User: The target is prophage pi2 protein 40: MEKTIIIDGKQVRLKGTAATVKKYKAQFRRDLFADMFGLGIISPITPQDGSQPTIDLANADLSKVDFEVIYDLVWLYAKTANPEIADPITWLDGFDEFPISEIIPEIMDLIQSTMGAKKK
The starting nanobody is: QVQLVESGGGLVQAGGSLRLSCAASGFDDSGAMIAWFRRAPGKEREFVAAIRWIDDSGFYTDSVKGRFTISRDHAKNTVSLQMNSLRPEDTAVYYCAAILETDEPGIFDLYWGQGTRVTVSA

Predicted structure:
């Protein structure tokens, strides 16, 4: 899956592949989904009206989120789309702003694909 | 209908081992993950471990890394949590959960088992 988003007025190509989870572990030495579950990015919702319990990736509590996970994941998607970008810190230095709250909704489809969802 | 049945809970002394099993039925290729959560007395459910359905990759919360191993038995269609070097803080009701894909990006359906109790004595 590949898409382009706007960060700090700049076009950023993003790509997810079957290798994304393994690349995250190799690059950052952490488990991607353990980070997402442990930091409240993935939070179960049980509606009081008895409807289907869900996980909603857009329901992250940004006051509790370790932004490092989001920076690292977006960089990994960007590096996969363009192997010529710099290391994470050097690449991030190229932005004056990196608005996490605006970026998360833009990458939910990439995250869902990374969780191992098959095309329907 | 999706059904998840946990087994293998019990009483064990600190430093001991238990193996939990989750028998899963009622879903097919729509599964994204099978996960284990736990609820200690007076606390909310917390993530323990997950296995990705497509490639059996395992993921673990930091407090259990190196001690717990999640695995899948394709012949029996069960997911297991091998728990080694157990500590009193691992005492909880352990729940198996199925995380299934939906057509809405970023939204997954969640199905819970009934839970199995694990007690780790000092």
């Amino acid at each position: 899956m590949e898409k382009t988003i706007i960060i700090d007025g700049k076009q950023v190509r993003l790509k997810g592949t079957a290798a994304t989870v393994k690349k995250y572990k190799a690059q950052f030495r952490r488990d991607l989904f353990a980070d997402m579950f442990g930091l409240g990015i993935i939070s179960p919702i049980t509606p009081q009206d008895g409807s289907q319990p869900t996980i909603d990736l857009a329901n992250a509590d940004l006051s509790k989120v370790d932004f490092e996970v989001i920076y690292d994941l977006v960089w990994l998607y960007a590096k996969t789309a363009n192997p010529e970008i710099a290391d994470p810190i050097t690449w991030l230095d190229g932005f004056d702003e990196f608005p996490i709250s605006e970026i998360i909704p833009e990458i939910m489809d990439l995250i869902q694909s990374t969780m191992g969802a098959k095309k329907k | 209908q999706v059904q998840l049945v946990e087994s293998g809970g019990g009483l064990v002394q600190a430093g001991g081992s238990l193996r939990l099993s989750c028998a899963a039925s009622g879903f097919d290729d729509s599964g994204a993950m099978i996960a284990w959560f736990r609820r200690a007395p007076g606390k909310e459910r917390e993530f323990v471990a997950a296995i990705r359905w497509i490639d059996d990759s395992g993921f673990y919360t930091d407090s259990v890394k190196g001690r717990f191993t999640i695995s899948r038995d394709h012949a029996k269609n069960t997911v297991s949590l091998q728990m080694n070097s157990l500590r009193p803080e691992d005492t909880a009701v352990y729940y198996c959960a199925a995380i299934l894909e939906t057509d809405e990006p970023g939204i997954f359906d969640l199905y819970w088992g009934q839970g199995t109790r694990v007690t780790v004595s000092a």
Where do they meet?

Model: All structures and outcomes here are computed predictions, not measurements. Numbering runs sequentially along each chain, with no antibody scheme. The binder's CDR3 lies along the target strand T54 to D56 and reaches helical Q112 and M115. CDR1, CDR2 and the framework cover target V21, F33, F37 and P44. Each step is compared with the baseline, the best design so far.

User: Tell me what G106Y with D109P does to affinity for the target.

Model: The pair leaves predicted affinity about unchanged, so the baseline stays. In CDR3, Y106 keeps glycine's backbone hydrogen bonds to target L57 and Q112 and adds packing against target A58, M108 and D109. Binder P109 touches target Q52 as the aspartate does, while binder D103 loses its salt bridge to target K120.

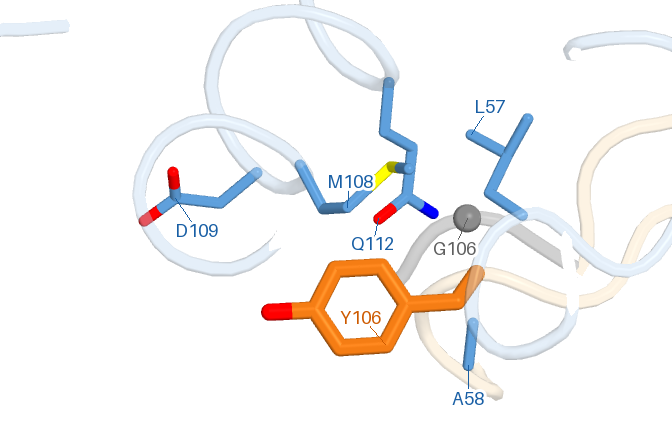
G106Y beside target L57, A58, M108 and Q112, with the old side chain gray, the new orange and target residues blue. Dashes in these pictures mark polar contacts in a single prediction; only those that persist from model to model count as bonds in the text.

User: Can D109T be regarded as beneficial for engagement of the target?

Model: No, it is predicted to be detrimental. Binder D109 rests against target Q52, and the threonine variant cannot be placed reliably. That contact alone doesn't explain the loss.

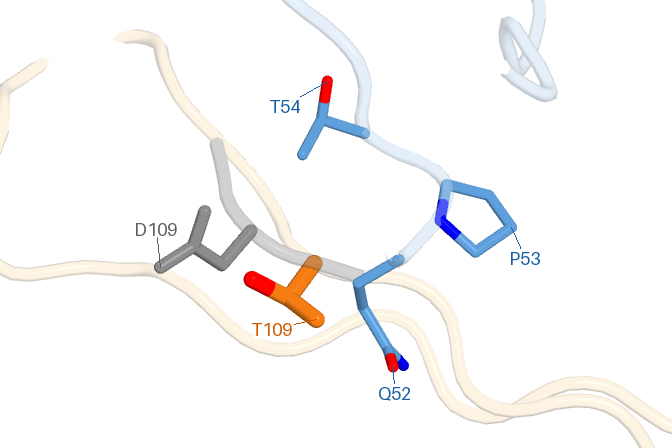
D109T near target Q52, P53 and T54.

User: Is binding preserved with A32V and I54S together?

Model: No, predicted binding is reduced, and the pose is uncertain. Neither A32 in CDR1 nor I54 in CDR2 touches the target steadily beforehand, and this step cannot separate the substitutions.

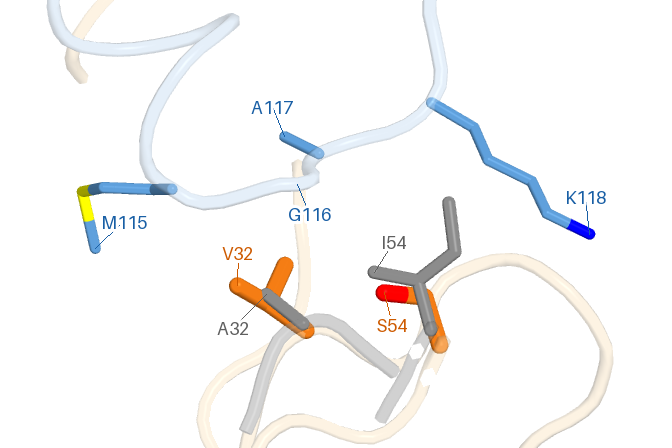
A32V and I54S near target M115 to K118.

User: Can the F108Y variant out-bind the baseline?

Model: No, it is predicted to fall far short, with no dependable pose. F108 in CDR3 pairs its backbone with target I55 and nestles among I55, L57, Q112 and M115. This largely nonpolar pocket probably accommodates a hydroxyl poorly.

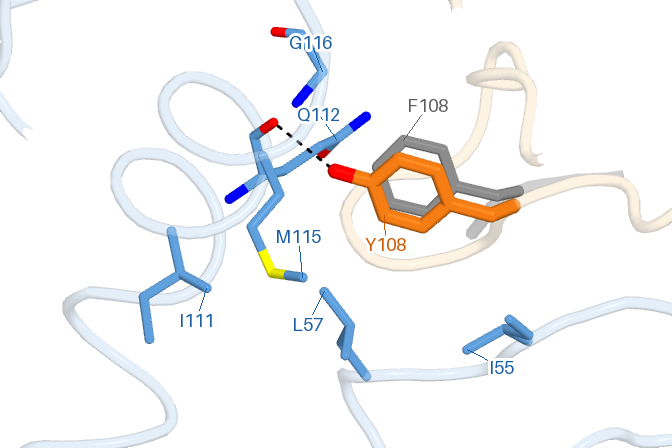
F108Y among target I55, L57, Q112 and M115.

User: Can you tell me whether L110N improves or worsens binding?

Model: It greatly worsens predicted binding. L110 in CDR3 lies against target P44, P53 and T54, with backbone hydrogen bonds to Q52 and P53. The variant has no trustworthy placement, perhaps because a polar amide cannot replace that hydrophobic packing.

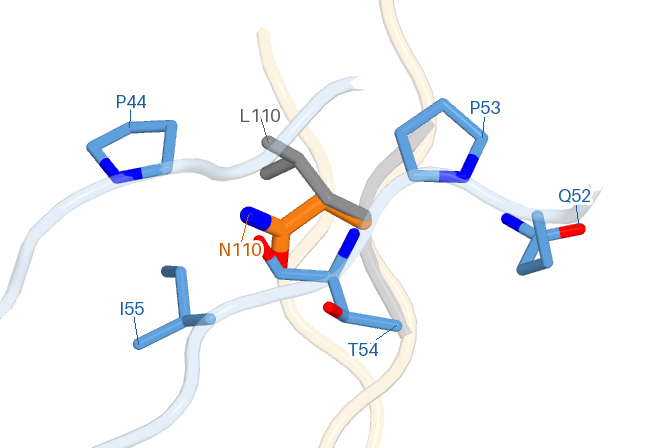
L110N, overlaid on the baseline pose, near target P44, P53 and T54.

User: Tell me what R52L does to affinity.

Model: It lowers predicted affinity and leaves the pose unresolved. R52 in CDR2 contacts target V21 and M115 and hydrogen bonds to the T114 backbone. Leucine is shorter and its side chain cannot donate that bond, a plausible cause.

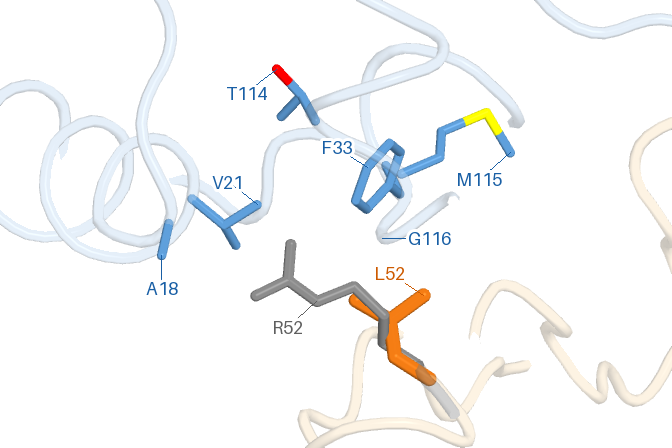
R52L, overlaid on the baseline pose, near target V21, T114 and M115.

User: Can F59R be regarded as beneficial?

Model: No, it is modelled as strongly detrimental, without a settled pose. F59 in CDR2 sits against target V21, D31 and F33. Arginine might pair with D31, but the patch seems to prefer a compact ring to a long, charged chain.

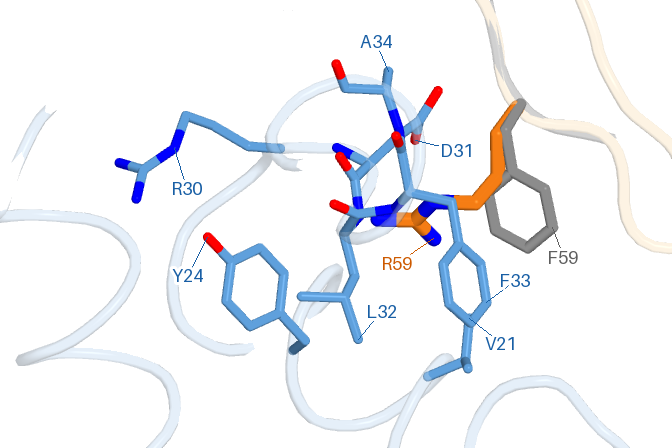
F59R, overlaid on the baseline pose, near target V21, D31 and F33.

User: Is binding preserved in the L110I variant?

Model: No, predicted binding is sharply reduced. Leucine's fit against target P44, P53 and T54 gives way to an uncertain placement. Isoleucine is similarly hydrophobic, so shape probably matters too.

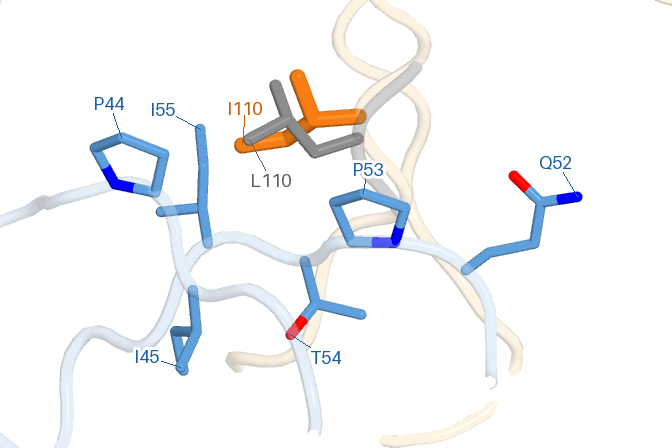
L110I near target P44, P53 and T54.

User: Can D103W out-bind the baseline?

Model: No, it falls far short in the prediction, with no reliable pose. Tryptophan cannot make this CDR3 aspartate's salt bridge to target K120. However, the first step loses that bridge without a net penalty, so bulk or loop shape may matter more.

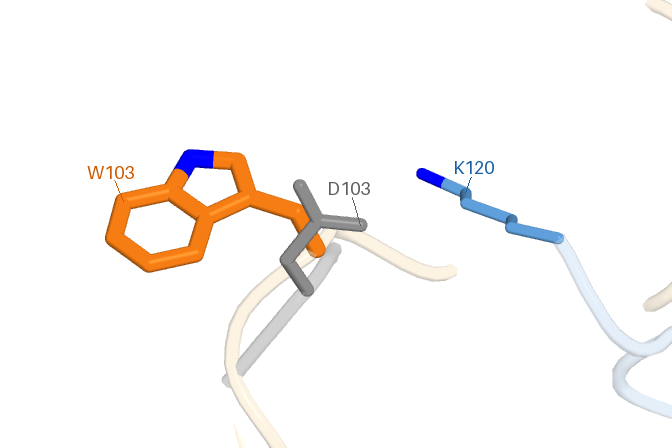
D103W, overlaid on the baseline pose, near target K120.

User: Does F108I improve or worsen binding?

Model: It worsens predicted binding greatly, and no convincing pose emerges. Shorter, branched isoleucine presumably cannot span target I55, L57, Q112 and M115 as the flat ring does.

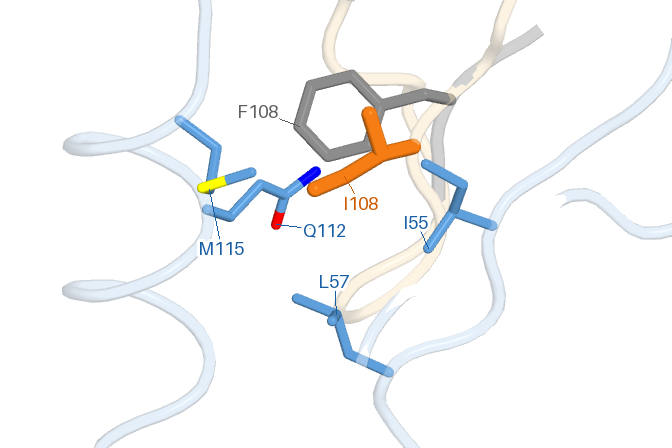
F108I among target I55, L57, Q112 and M115.

User: Tell me what I107L does to affinity.

Model: It raises predicted affinity and joins the baseline. Either CDR3 side chain lies across target T54 and D56, while the salt bridges from binder K65 to target D31 and binder D103 to target K120 disappear. Leucine may fit the strand better, but the contacts don't explain the gain.

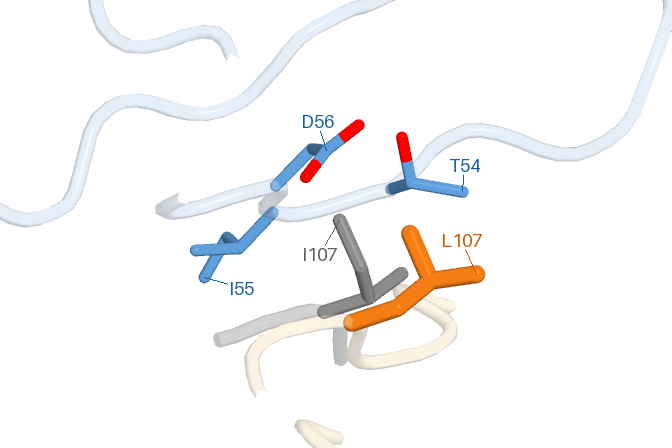
I107L beside target T54, I55 and D56.

User: On this baseline, can F108Y be regarded as beneficial?

Model: No, it is again predicted to be strongly detrimental. Phenylalanine here contacts target I55, Q112 and M115, whereas the tyrosine variant finds no clear placement. The hydroxyl still seems unwelcome.

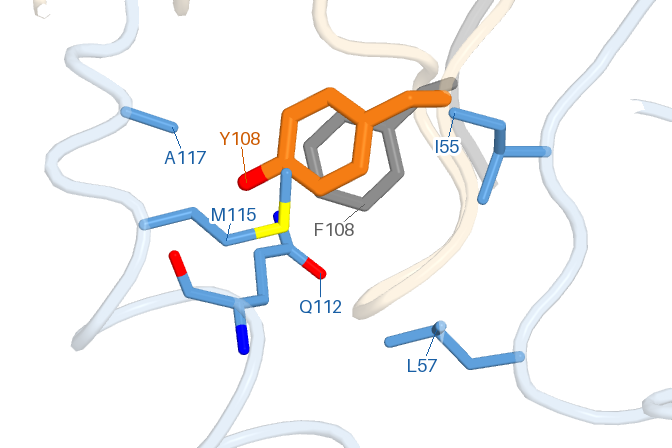
F108Y, overlaid on the baseline pose, among target I55, L57, Q112 and M115.

User: Is binding preserved with G106F?

Model: No, predicted binding is reduced. F106 keeps the backbone bond to target L57 and gains packing against L57, A58, M108 and Q112. Yet the hydrogen bond to Q112 goes, and binder F108 loses its packing against target I55, suggesting that the added ring disturbs its neighbor.

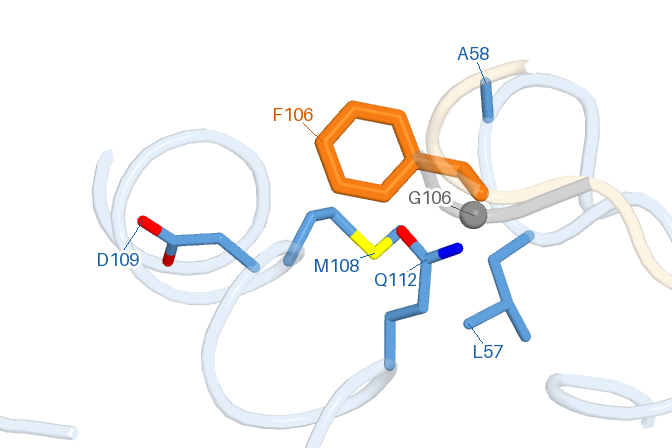
G106F near target L57, A58, M108 and Q112.

User: Can S30Q out-bind the baseline?

Model: No, it roughly ties in the prediction and is not kept. Neither side chain at this CDR1 position makes lasting contact with the target, which probably explains the indifference.

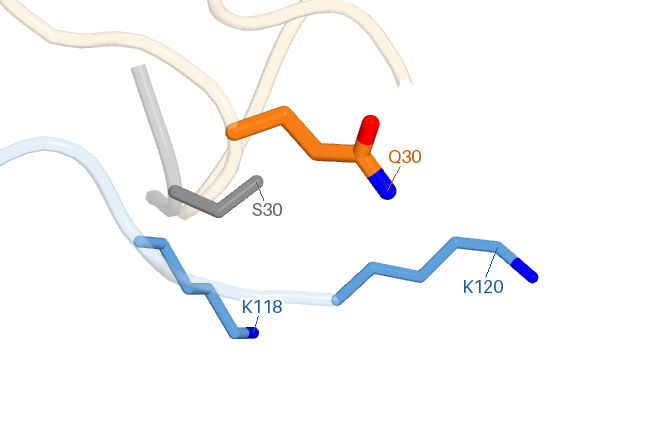
S30Q with target K118 and K120.

User: Can you tell me whether Y111V improves or worsens binding?

Model: It worsens predicted binding. Y111 in CDR3 leans on target Q52, and valine does not. Binder D109 and L110 also lose their hold on Q52, although binder M33 and L110 gain contact with target M115 and I55, respectively. The tyrosine may steady Q52 for its neighbors.

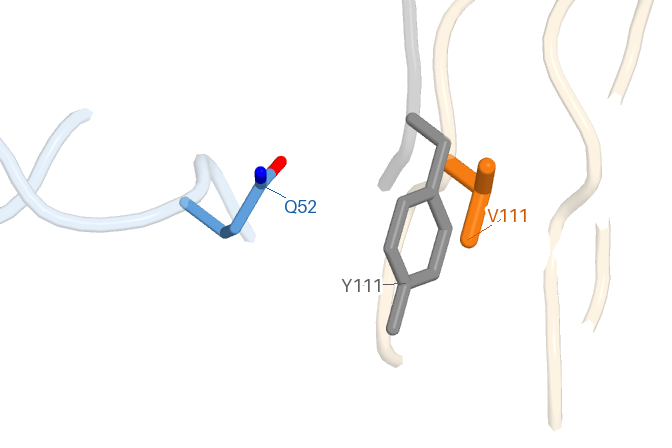
Y111V with target Q52.

User: Tell me what F59H with L110V does to affinity.

Model: The pair raises predicted affinity, and both enter the baseline. H59 gives up target V21, keeps a ring against D31 and F33, and adds a hydrogen bond to D31. V110 retains both backbone bonds and trades target P44 for I55. Elsewhere, binder R52 gains target F33, binder I54 replaces E101 against target A117, and binder Y60 loses a backbone bond to target D31. Neither substitution can be credited alone.

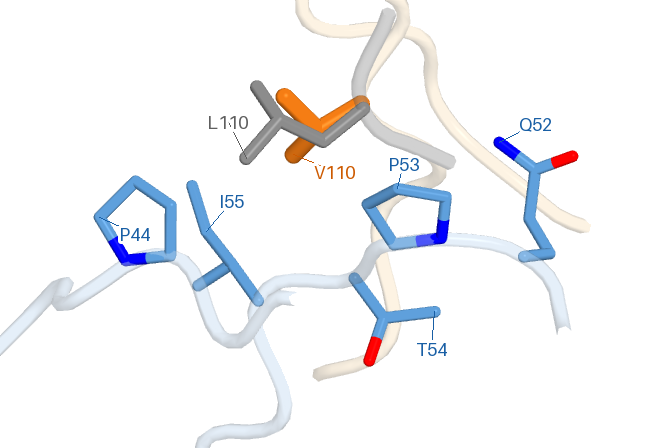
L110V near target P44 and Q52 to I55.

User: Can L107Y be regarded as beneficial?

Model: No, it is predicted to be detrimental. Tyrosine keeps contact with target D56 and adds a hydrogen bond to it, but loses leucine's contact with T54. Covering both strand residues appears to be worth more.

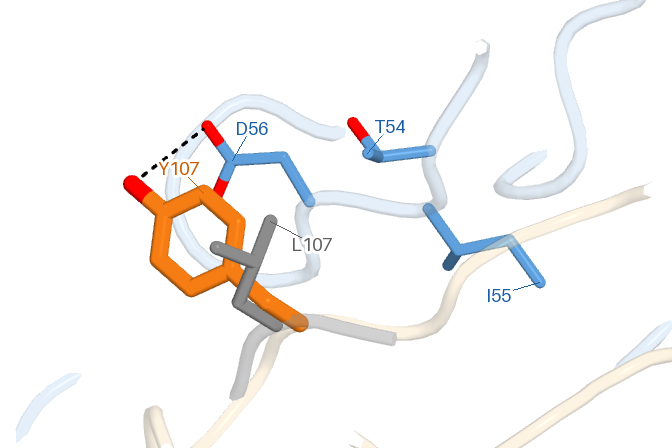
L107Y beside target T54, I55 and D56.

User: Is binding preserved with A32V alone?

Model: Preserved and improved, according to the prediction, so it is kept. Alanine only grazes target M115 and G116, while the larger valine settles against G116 and A117, probably filling a gap. Binder E101 takes target A117 back from binder I54, and binder F108 regains target L57. The earlier loss may therefore reflect I54S, though the baseline also differs.

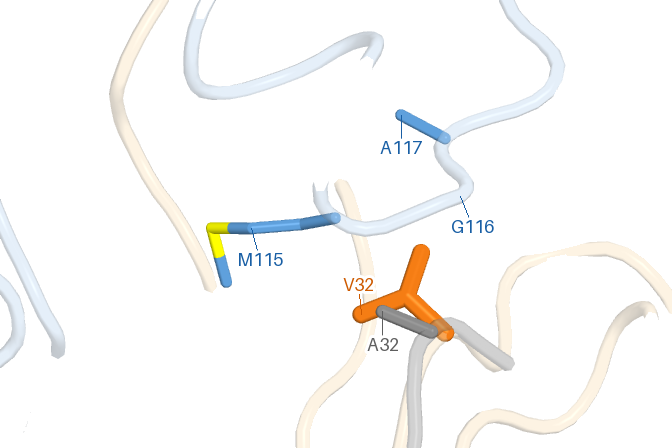
A32V near target M115, G116 and A117.

User: Which design ranks best overall?

Model: The one carrying A32V, F59H, I107L and L110V, predicted to bind far better than the start: QVQLVESGGGLVQAGGSLRLSCAASGFDDSGVMIAWFRRAPGKEREFVAAIRWIDDSGHYTDSVKGRFTISRDHAKNTVSLQMNSLRPEDTAVYYCAAILETDEPGLFDVYWGQGTRVTVSA

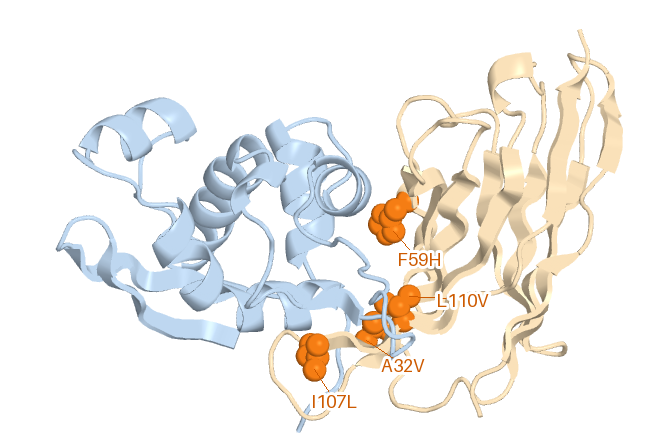
The final complex, with the target pale blue, the binder pale orange and the substituted side chains as orange spheres.

User: What does this target want from a binder?

Model: The predictions favor a CDR3 whose backbone at 106, 108 and 110 pairs with target L57, I55 and P53. Along it, they favor glycine at 106, leucine at 107, phenylalanine in the pocket at 108, and D109 and Y111 against target Q52. Position 110 suits leucine, or valine alongside H59.

Elsewhere on the binder, they favor a small hydrophobic valine at 32, arginine at 52 for its hydrogen bond, a ring at 59, and aspartate at 103, which ends up paired with target K119. Framework F37, F47 and W112 supply further aromatic packing, though no step tests them.

The predictions most strongly disfavor tyrosine or isoleucine at 108, asparagine or isoleucine at 110, arginine at 59 and tryptophan at 103. Aromatic rings at 106 or 107 make new contacts without improving predicted binding, so preserving the fit along the strand seems to count for more than adding bulk.